The target is a DUF4219 domain-containing protein from the Culex pipiens mosquito complex, and the sequence used may be a single domain of it.

Target sequence: MADPKTGITRLNEANWSTWKLRMEALLDTEELWDVIEEEVPAAEQQDAVWTRKDRKARGHLIVALEDSQLRHIKGKVHARDIFGALKAHHEQAMRSVRVSLLKKMRGDGNPIPTKAN

Starting 93-residue minibinder: SYEDILVALVAPGRRLLKKYAEESKESGDVEALLDEKVQQFVASARENGAELSEEDAEAFRESLQEYAAAGGKVSKQDVMFRFLRRFLANRAQ

The predicted pose of the binder on its target:
């Protein structure tokens, strides 16, 4: 079910691609995306501004997860690490599906169908 | 690309196959449950850049019924790959 405030359906095993795009847009619009993209500063360089942004980004990420996804972010503190763990899990799962799908469709002698690009 | 779209539909489809098979055992209105799951799949496909025809939606409805009737004798992934092959064949004419 989509959160009425953000329009982002909580992340599950079925919706990574859509969730990622909408979460990136949300964090970018909130001027928080830099805490995901940039390396986490050393502790002595984590000023109040950075810390507030990190906590806000972390909040957006966590509330947008179905409970089943919490195991992937166990022990991750900063927003960059949380996003990275979710990305690693879901993108590996999608790569595995792609390999299986292409083997099945090409291995049966069927041509790959017309594509948009 | 079509490959990206197909890959993106496998997990949503598998989730709905599982949910329908589980829920149909307890449902008093199987046709309404089928309609619900088909519409959820159509919505998920649209979010991933795929507009399903009425024929595609009917094929997925058949996939839900097939999986639920199989009693574990076919895998969700095989059912989805078969559906996706039909989906692609319809685009190729």
């Amino acid at each position: 079910m989509a959160d009425p405030k953000t329009g982002i359906t909580r992340l599950n095993e079925a919706n990574w691609s859509t969730w990622k795009l909408r979460m990136e847009a949300l964090l970018d619009t909130e001027e928080l995306w830099d805490v995901i993209e940039e390396e986490v500063p050393a502790a002595e360089q984590q000023d109040a501004v950075w810390t507030r942004k990190d906590r806000k980004a972390r909040g957006h990420l966590i509330v947008a997860l179905e409970d089943s996804q919490l195991r992937h972010i166990k022990g991750k503190v900063h927003a960059r690490d949380i996003f990275g763990a979710l990305k690693a899990h879901h993108e590996q799962a999608m790569r595995s599906v792609r390999v299986s799908l292409l083997k099945k469709m090409r291995g049966d002698g069927n041509p790959i169908p017309t594509k948009a690009n | 690309s079509y490959e990206d779209i197909l890959v993106a539909l496998v997990a949503p489809g598998r989730r709905l196959l599982k949910k329908y098979a589980e829920e149909s055992k307890e449902s008093g209105d199987v046709e309404a449950l089928l309609d619900e799951k088909v519409q959820q799949f159509v919505a998920s496909a649209r979010e991933n850049g795929a507009e399903l025809s009425e024929e595609d939606a009917e094929a997925f409805r058949e996939s839900l019924q097939e999986y639920a009737a199989a009693g574990g004798k076919v895998s969700k992934q095989d059912v989805m790959f078969r559906f996706l092959r039909r989906f692609l064949a319809n685009r190729a004419q």

The site combines helical surface (target Trp16 to Thr18, and residues between His89 and Asp108) with loops around Ala14, Glu66 and Pro113. The binder faces it mainly with its first and fourth helices. All structures and binding outcomes here are computed, and none has been measured.

## Design 1: R15F

Applied to the starting binder, R15F is predicted to benefit binding. Binder Arg15, in the first helix, lies against target Asn12 and Ala14 and forms a salt bridge with Glu66. Phenylalanine gives up the bridge but keeps the packing, suggesting that a flat ring suits this loop better than a flexible, charged chain. This becomes the working design.

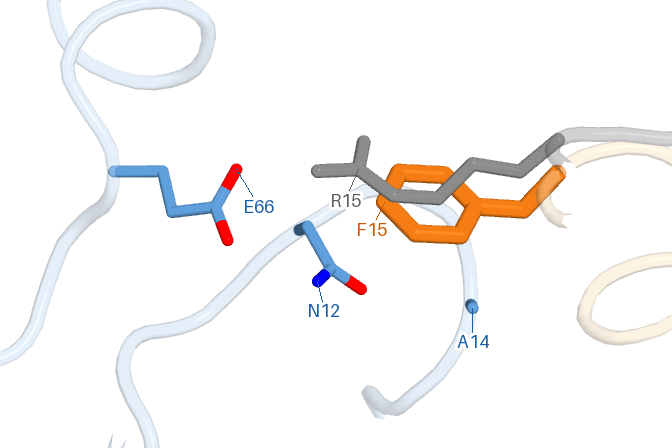
R15F beside target Asn12, Ala14 and Glu66, with the old side chain gray, the new one orange and target residues blue. Throughout, dashed lines are the polar contacts of just the one model drawn; the text follows the consensus of the predictions, so the two can differ.

## Design 2: D4V

With D4V, predicted binding suffers badly. Binder Asp4, in the first helix, forms a salt bridge with target Arg98, and the variant has no reliable bound model. Valine cannot pair with arginine, which probably explains the loss. Asp4 stays.

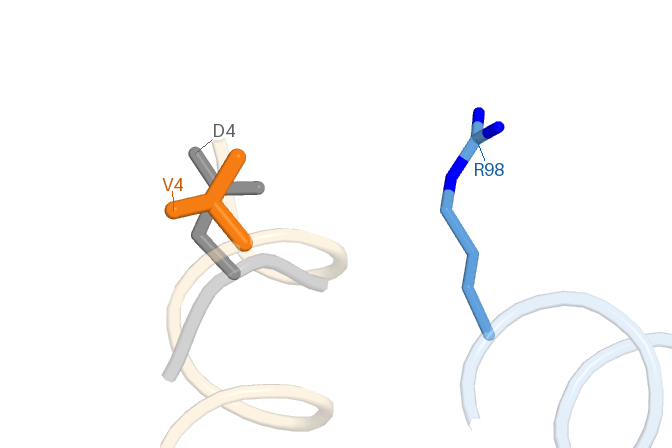
D4V beside target Arg98.

## Design 3: F15L

F15L is likely a setback. Leucine still touches target Ala14 but loses the contact that binder Phe15 makes with Asn12. Hydrophobicity alone seems insufficient without the reach and broad face of the ring, and Phe15 is retained.

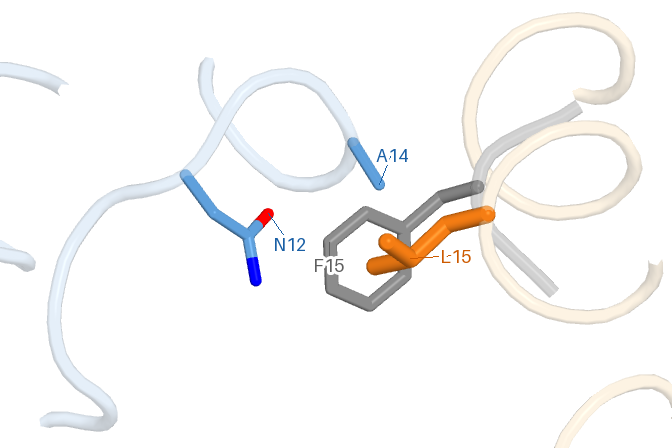
F15L beside target Asn12 and Ala14.

## Design 4: E3Q

In terms of predicted binding, E3Q is a large step backward from the working design. Binder Glu3, in the first helix, rests against target Arg98 and Leu102 and forms a salt bridge with the arginine. Glutamine is nearly the same shape but neutral, and no dependable complex emerges, which points to the charge as essential. Glu3 is kept.

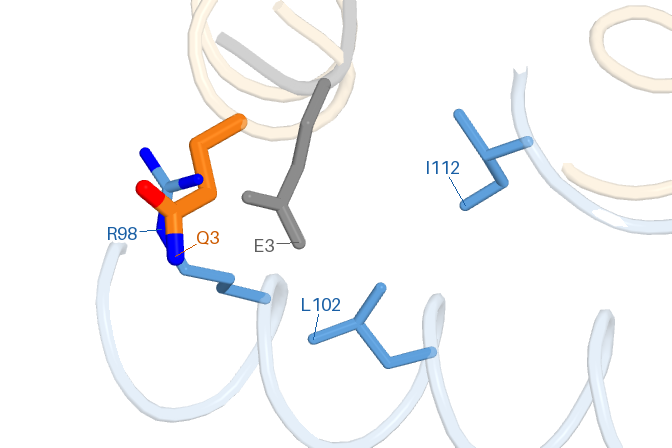
E3Q laid onto the earlier design's pose, near target Arg98, Leu102 and Ile112.

## Design 5: R85N

R85N is predicted to be detrimental to binding. Binder Arg85, in the fourth helix, packs against target Met105 and Asp108 and pairs with the aspartate's charge, although it lies near the positive Lys104. The shorter asparagine makes no lasting contact. Relief from that repulsion and a new contact between binder Leu88 and target Met105 apparently do not compensate, so Arg85 remains.

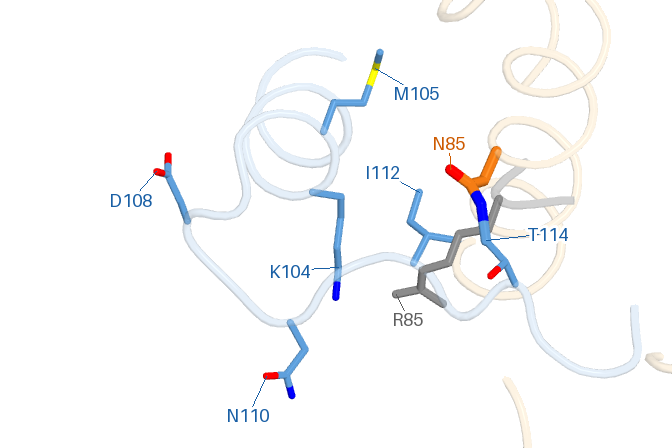
R85N near target Lys104, Met105 and Asp108.

## Design 6: E3A

Modelled binding drops sharply with E3A, and the binder cannot be placed with confidence. Alanine lacks both the carboxylate that binder Glu3 offers target Arg98 and the length to reach Leu102. This agrees with E3Q, and the mutation is discarded.

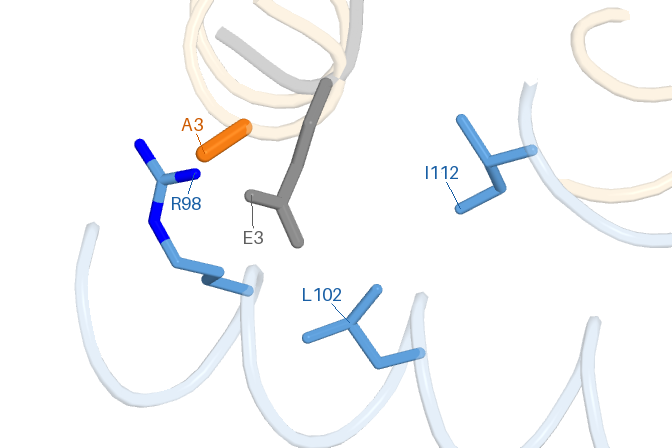
E3A laid onto the earlier design's pose, near target Arg98, Leu102 and Ile112.

## Design 7: L6Y

L6Y is likely a major setback. In the working design, binder Leu6 in the first helix contacts target Ile112, whereas the variant yields no trustworthy binding mode. A larger, rigid ring with a polar tip may not fit this nonpolar space. Leu6 stays.

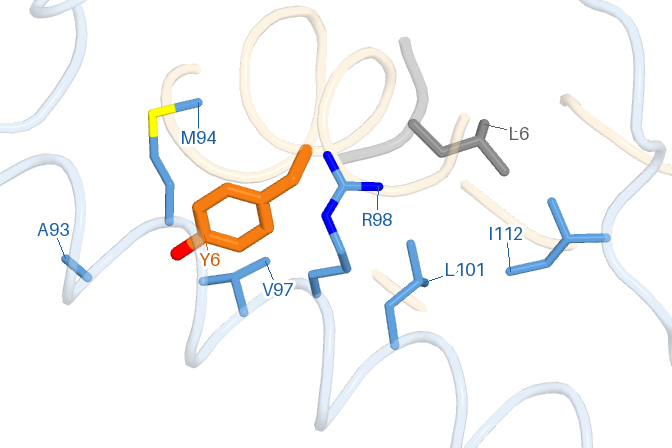
L6Y laid onto the earlier design's pose, near target Val97, Arg98, Leu101 and Ile112.

## Design 8: V79I

For predicted binding, V79I is neither a gain nor a loss. Neither valine nor isoleucine at this position in the binder's fourth helix holds a contact with the target, so the extra carbon presumably has little to act on. The working design keeps Val79.

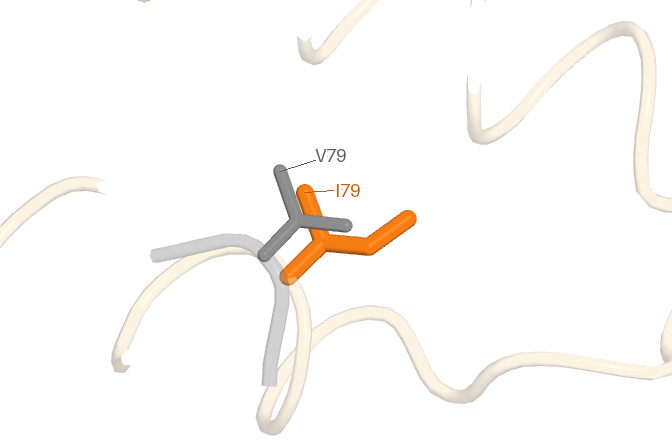
V79I, with no target residue close enough to be drawn.

## Design 9: Y2N/V10L

Y2N/V10L is predicted to be strongly detrimental. In the first helix, binder Tyr2 lies along target Pro113, Lys115 and Ala116, while binder Val10 meets target Val97. The variant's placement is uncertain. Asparagine may surrender packing against the loop, or leucine may crowd Val97, but the effects cannot be separated. Neither mutation is kept.

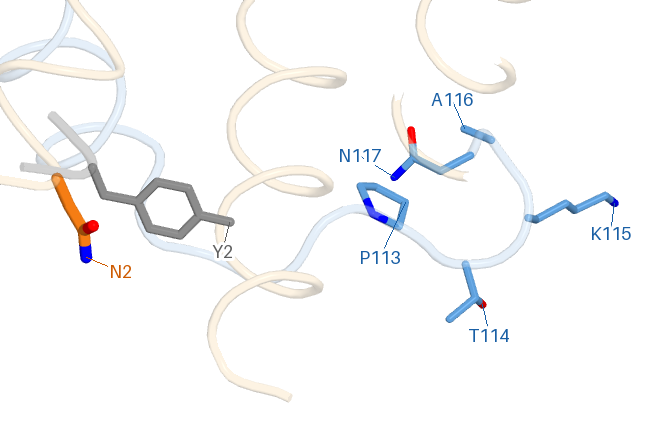
Y2N near target Pro113, Lys115 and Ala116.

## Design 10: E3N

Under E3N, computed binding suffers severely, again without a reliable complex. Asparagine is neutral and shorter than binder Glu3. Like glutamine and alanine, it cannot form a salt bridge with target Arg98, the likeliest common cause of these losses. Glu3 remains.

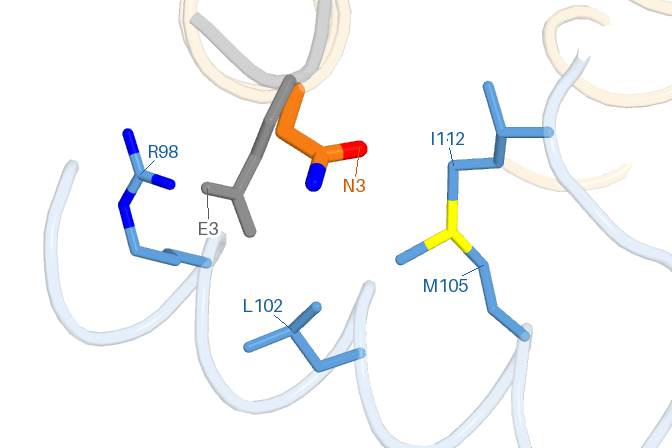
E3N near target Arg98 and Leu102.

## Design 11: V7L

V7L is likely a serious setback. Binder Val7, in the first helix, sits against target Arg98, and with leucine no convincing bound arrangement is found. The longer side chain may crowd the arginine on which binder Glu3 and Asp4 rely. Val7 is retained.

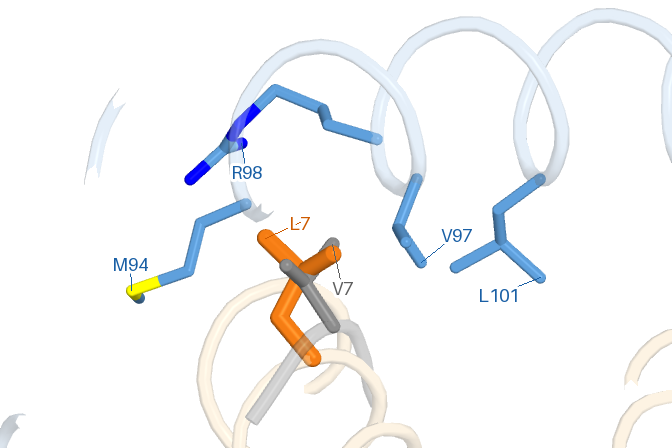
V7L near target Met94, Val97, Arg98 and Leu101.

## Design 12: Y2M

In predicted binding, Y2M is an improvement over the working design. Methionine keeps none of binder Tyr2's contacts with target Pro113, Lys115 and Ala116. Binder Leu6 also loses target Ile112, and binder Leu88 loses Pro113. The contacts do not explain the gain, though it suggests that the tyrosine ring is dispensable. Met2 is carried forward.

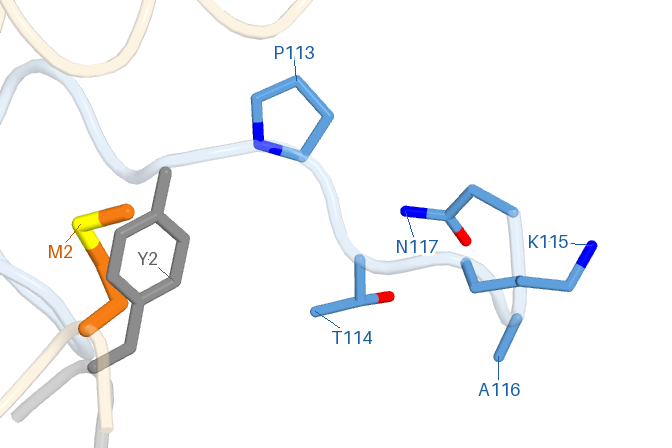
Y2M near target Pro113, Lys115 and Ala116.

## Design 13: A11R/S44H

A11R/S44H is predicted to be beneficial. Binder Ala11, in the first helix, only grazes target Glu13 and Ala14. Arginine forms a salt bridge with Glu13, hydrogen bonds to that residue's backbone and to His90, and lies across Ala93, Met94 and Val97. Its charged tip and aliphatic stem thus match a mixed polar and nonpolar surface. In the binder's second helix, His44 reaches target Ala14, whereas serine had no stable contact.

The binder also shifts, bringing its Met2 against target Pro113 and restoring the salt bridge from its Arg85 to target Asp108, along with Arg85's proximity to Lys104. The gain cannot be divided between the mutations, and both enter the working design.

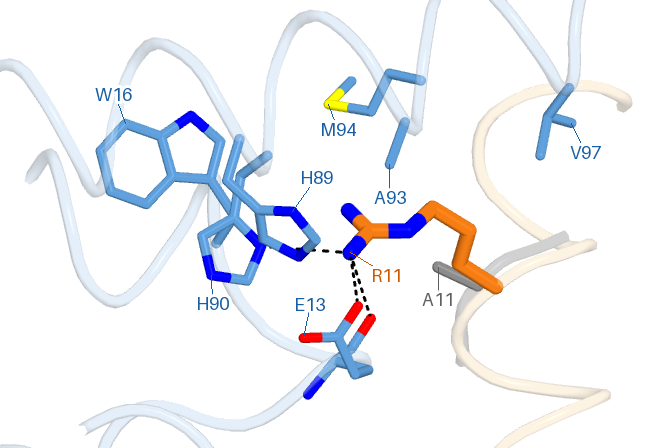
A11R near target Glu13, His90, Ala93, Met94 and Val97.

## Design 14: R11L

With R11L, predicted binding falls steeply and the binder has no well-defined position. Leucine is nonpolar, like the stem of binder Arg11, but cannot reproduce its bonds to target Glu13 and His90. Those polar interactions appear central, and Arg11 stays.

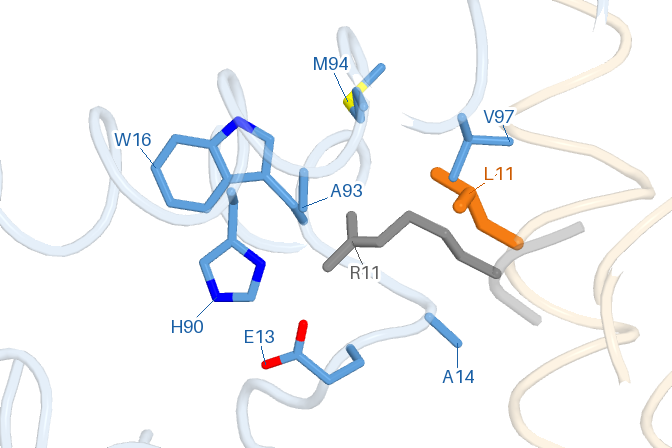
R11L near target Glu13, His90, Met94 and Val97.

## Design 15: E54P

E54P is likely neutral. Position 54, in the binder's third helix, has no persistent target contact as either glutamate or proline. Proline often disrupts helices but seems tolerated here. The working design is unchanged.

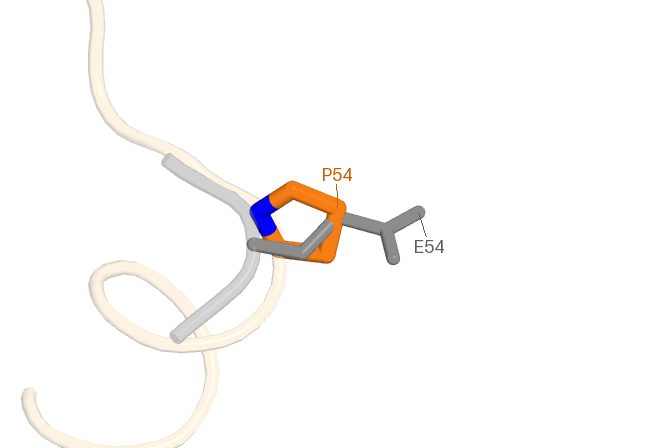
E54P, with no target residue close enough to be drawn.

## Design 16: F81R

In modelled binding, F81R is a long step backward. Binder Phe81, in the fourth helix, covers target Ser100, Leu101 and Lys104, and the variant gives no credible complex. Arginine probably sacrifices aromatic packing while bringing positive charge close to Lys104. Phe81 is kept.

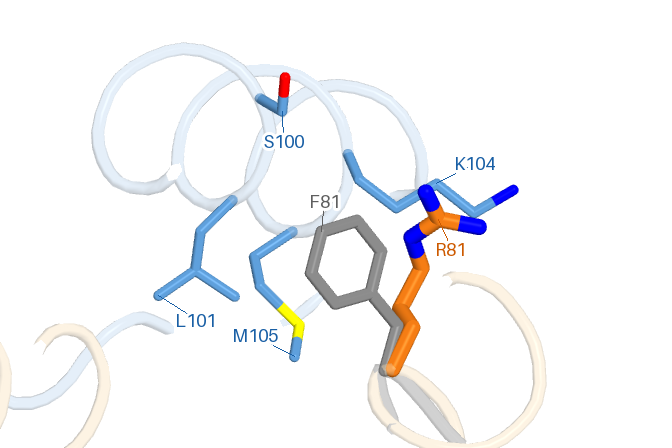
F81R laid onto the earlier design's pose, near target Ser100, Leu101, Lys104 and Met105.

## Design 17: R11N

R11N is predicted to weaken binding. Asparagine only brushes target Glu13, Ala93, Met94 and Val97, and the salt bridge and hydrogen bonds of binder Arg11 disappear. The penalty is smaller than with leucine, perhaps because a small polar group is easier to accommodate, but arginine's length and charge still seem necessary. Arg11 remains.

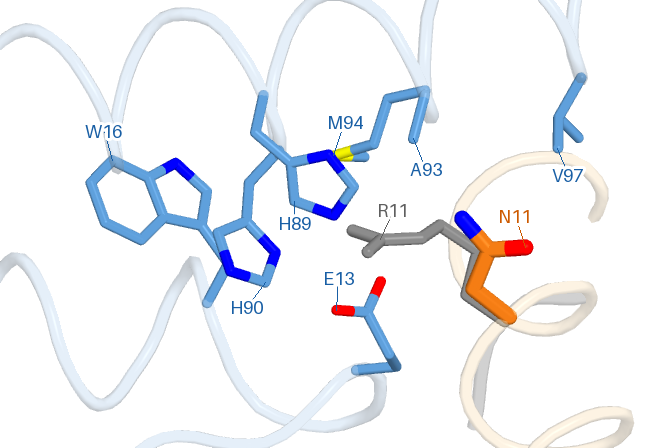
R11N near target Glu13, His90, Ala93, Met94 and Val97.

## Design 18: L88F

Computed binding suffers greatly with L88F. Binder Leu88, in the fourth helix, rests on target Pro113, while phenylalanine finds no steady contact. Binder Arg11 gains a hydrogen bond to the backbone of target His90, but binder Glu3 loses its packing against target Arg98. The ring may fit poorly and disturb the wider interface, so Leu88 stays.

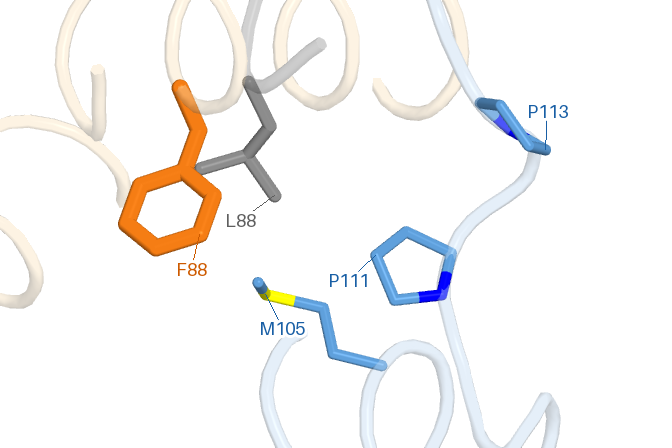
L88F near target Met105, Pro111 and Pro113.

## Design 19: L88Q/R91K

L88Q/R91K is likely a large setback. Binder Gln88 gives up target Pro113 and only skims Met105, while position 91, in the same helix, has no stable contact as arginine or lysine. Binder Met2 and Glu3 lose their packing against target Pro113 and Arg98, respectively, and binder Arg85 is no longer close to target Lys104. Loss of leucine is the more plausible cause, given L88F, but this design does not isolate it. Neither mutation is adopted.

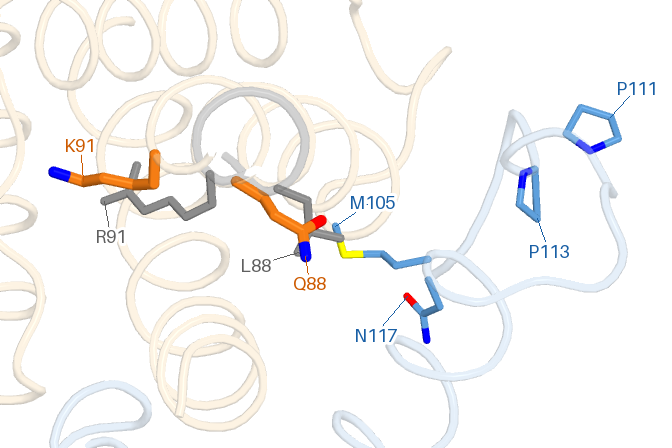
L88Q/R91K near target Met105, Pro111 and Pro113.

## Final design

The best design overall is design 13, which carries Y2M/A11R/R15F/S44H. It is predicted to bind far better than the starting binder, with a confidently modelled interface.

Final sequence: SMEDILVALVRPGRFLLKKYAEESKESGDVEALLDEKVQQFVAHARENGAELSEEDAEAFRESLQEYAAAGGKVSKQDVMFRFLRRFLANRAQ

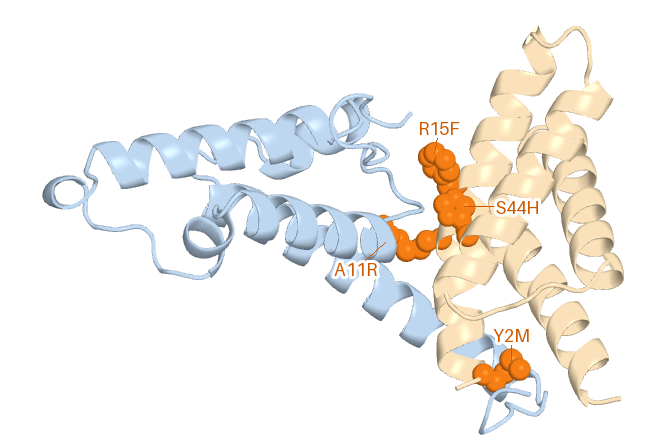
The final complex, with the target pale blue, the binder pale orange and side chains that differ from the start shown as orange spheres.

## What the predictions favor

The predictions favor three charge pairings: binder Glu3 and Asp4 with target Arg98, binder Arg11 with target Glu13, and binder Arg85 with target Asp108. Every neutral replacement tried for these residues lowers predicted binding. Arg11 also hydrogen bonds to target His90 and covers the neighboring nonpolar surface.

Around these pairs, the models prefer aromatic rings at binder position 15, against target Asn12 and Ala14, and at position 81, against Ser100, Leu101 and Lys104. Binder Leu6, Val7 and Leu88 appear to need their modest aliphatic size, with Val7 meeting target Arg98 and Leu88 meeting Pro113. Methionine is preferred to tyrosine at position 2. Binder Val10, His44 and Glu47 contact target Val97, Ala14 and Thr18, respectively, but their individual contributions are untested.

The changes to avoid are neutralizing the paired charges, adding bulk at binder positions 6, 7 or 88, and replacing Phe81 with a positive side chain beside target Lys104. The mutations tried away from the interface, at positions 54 and 79, leave predicted binding about the same.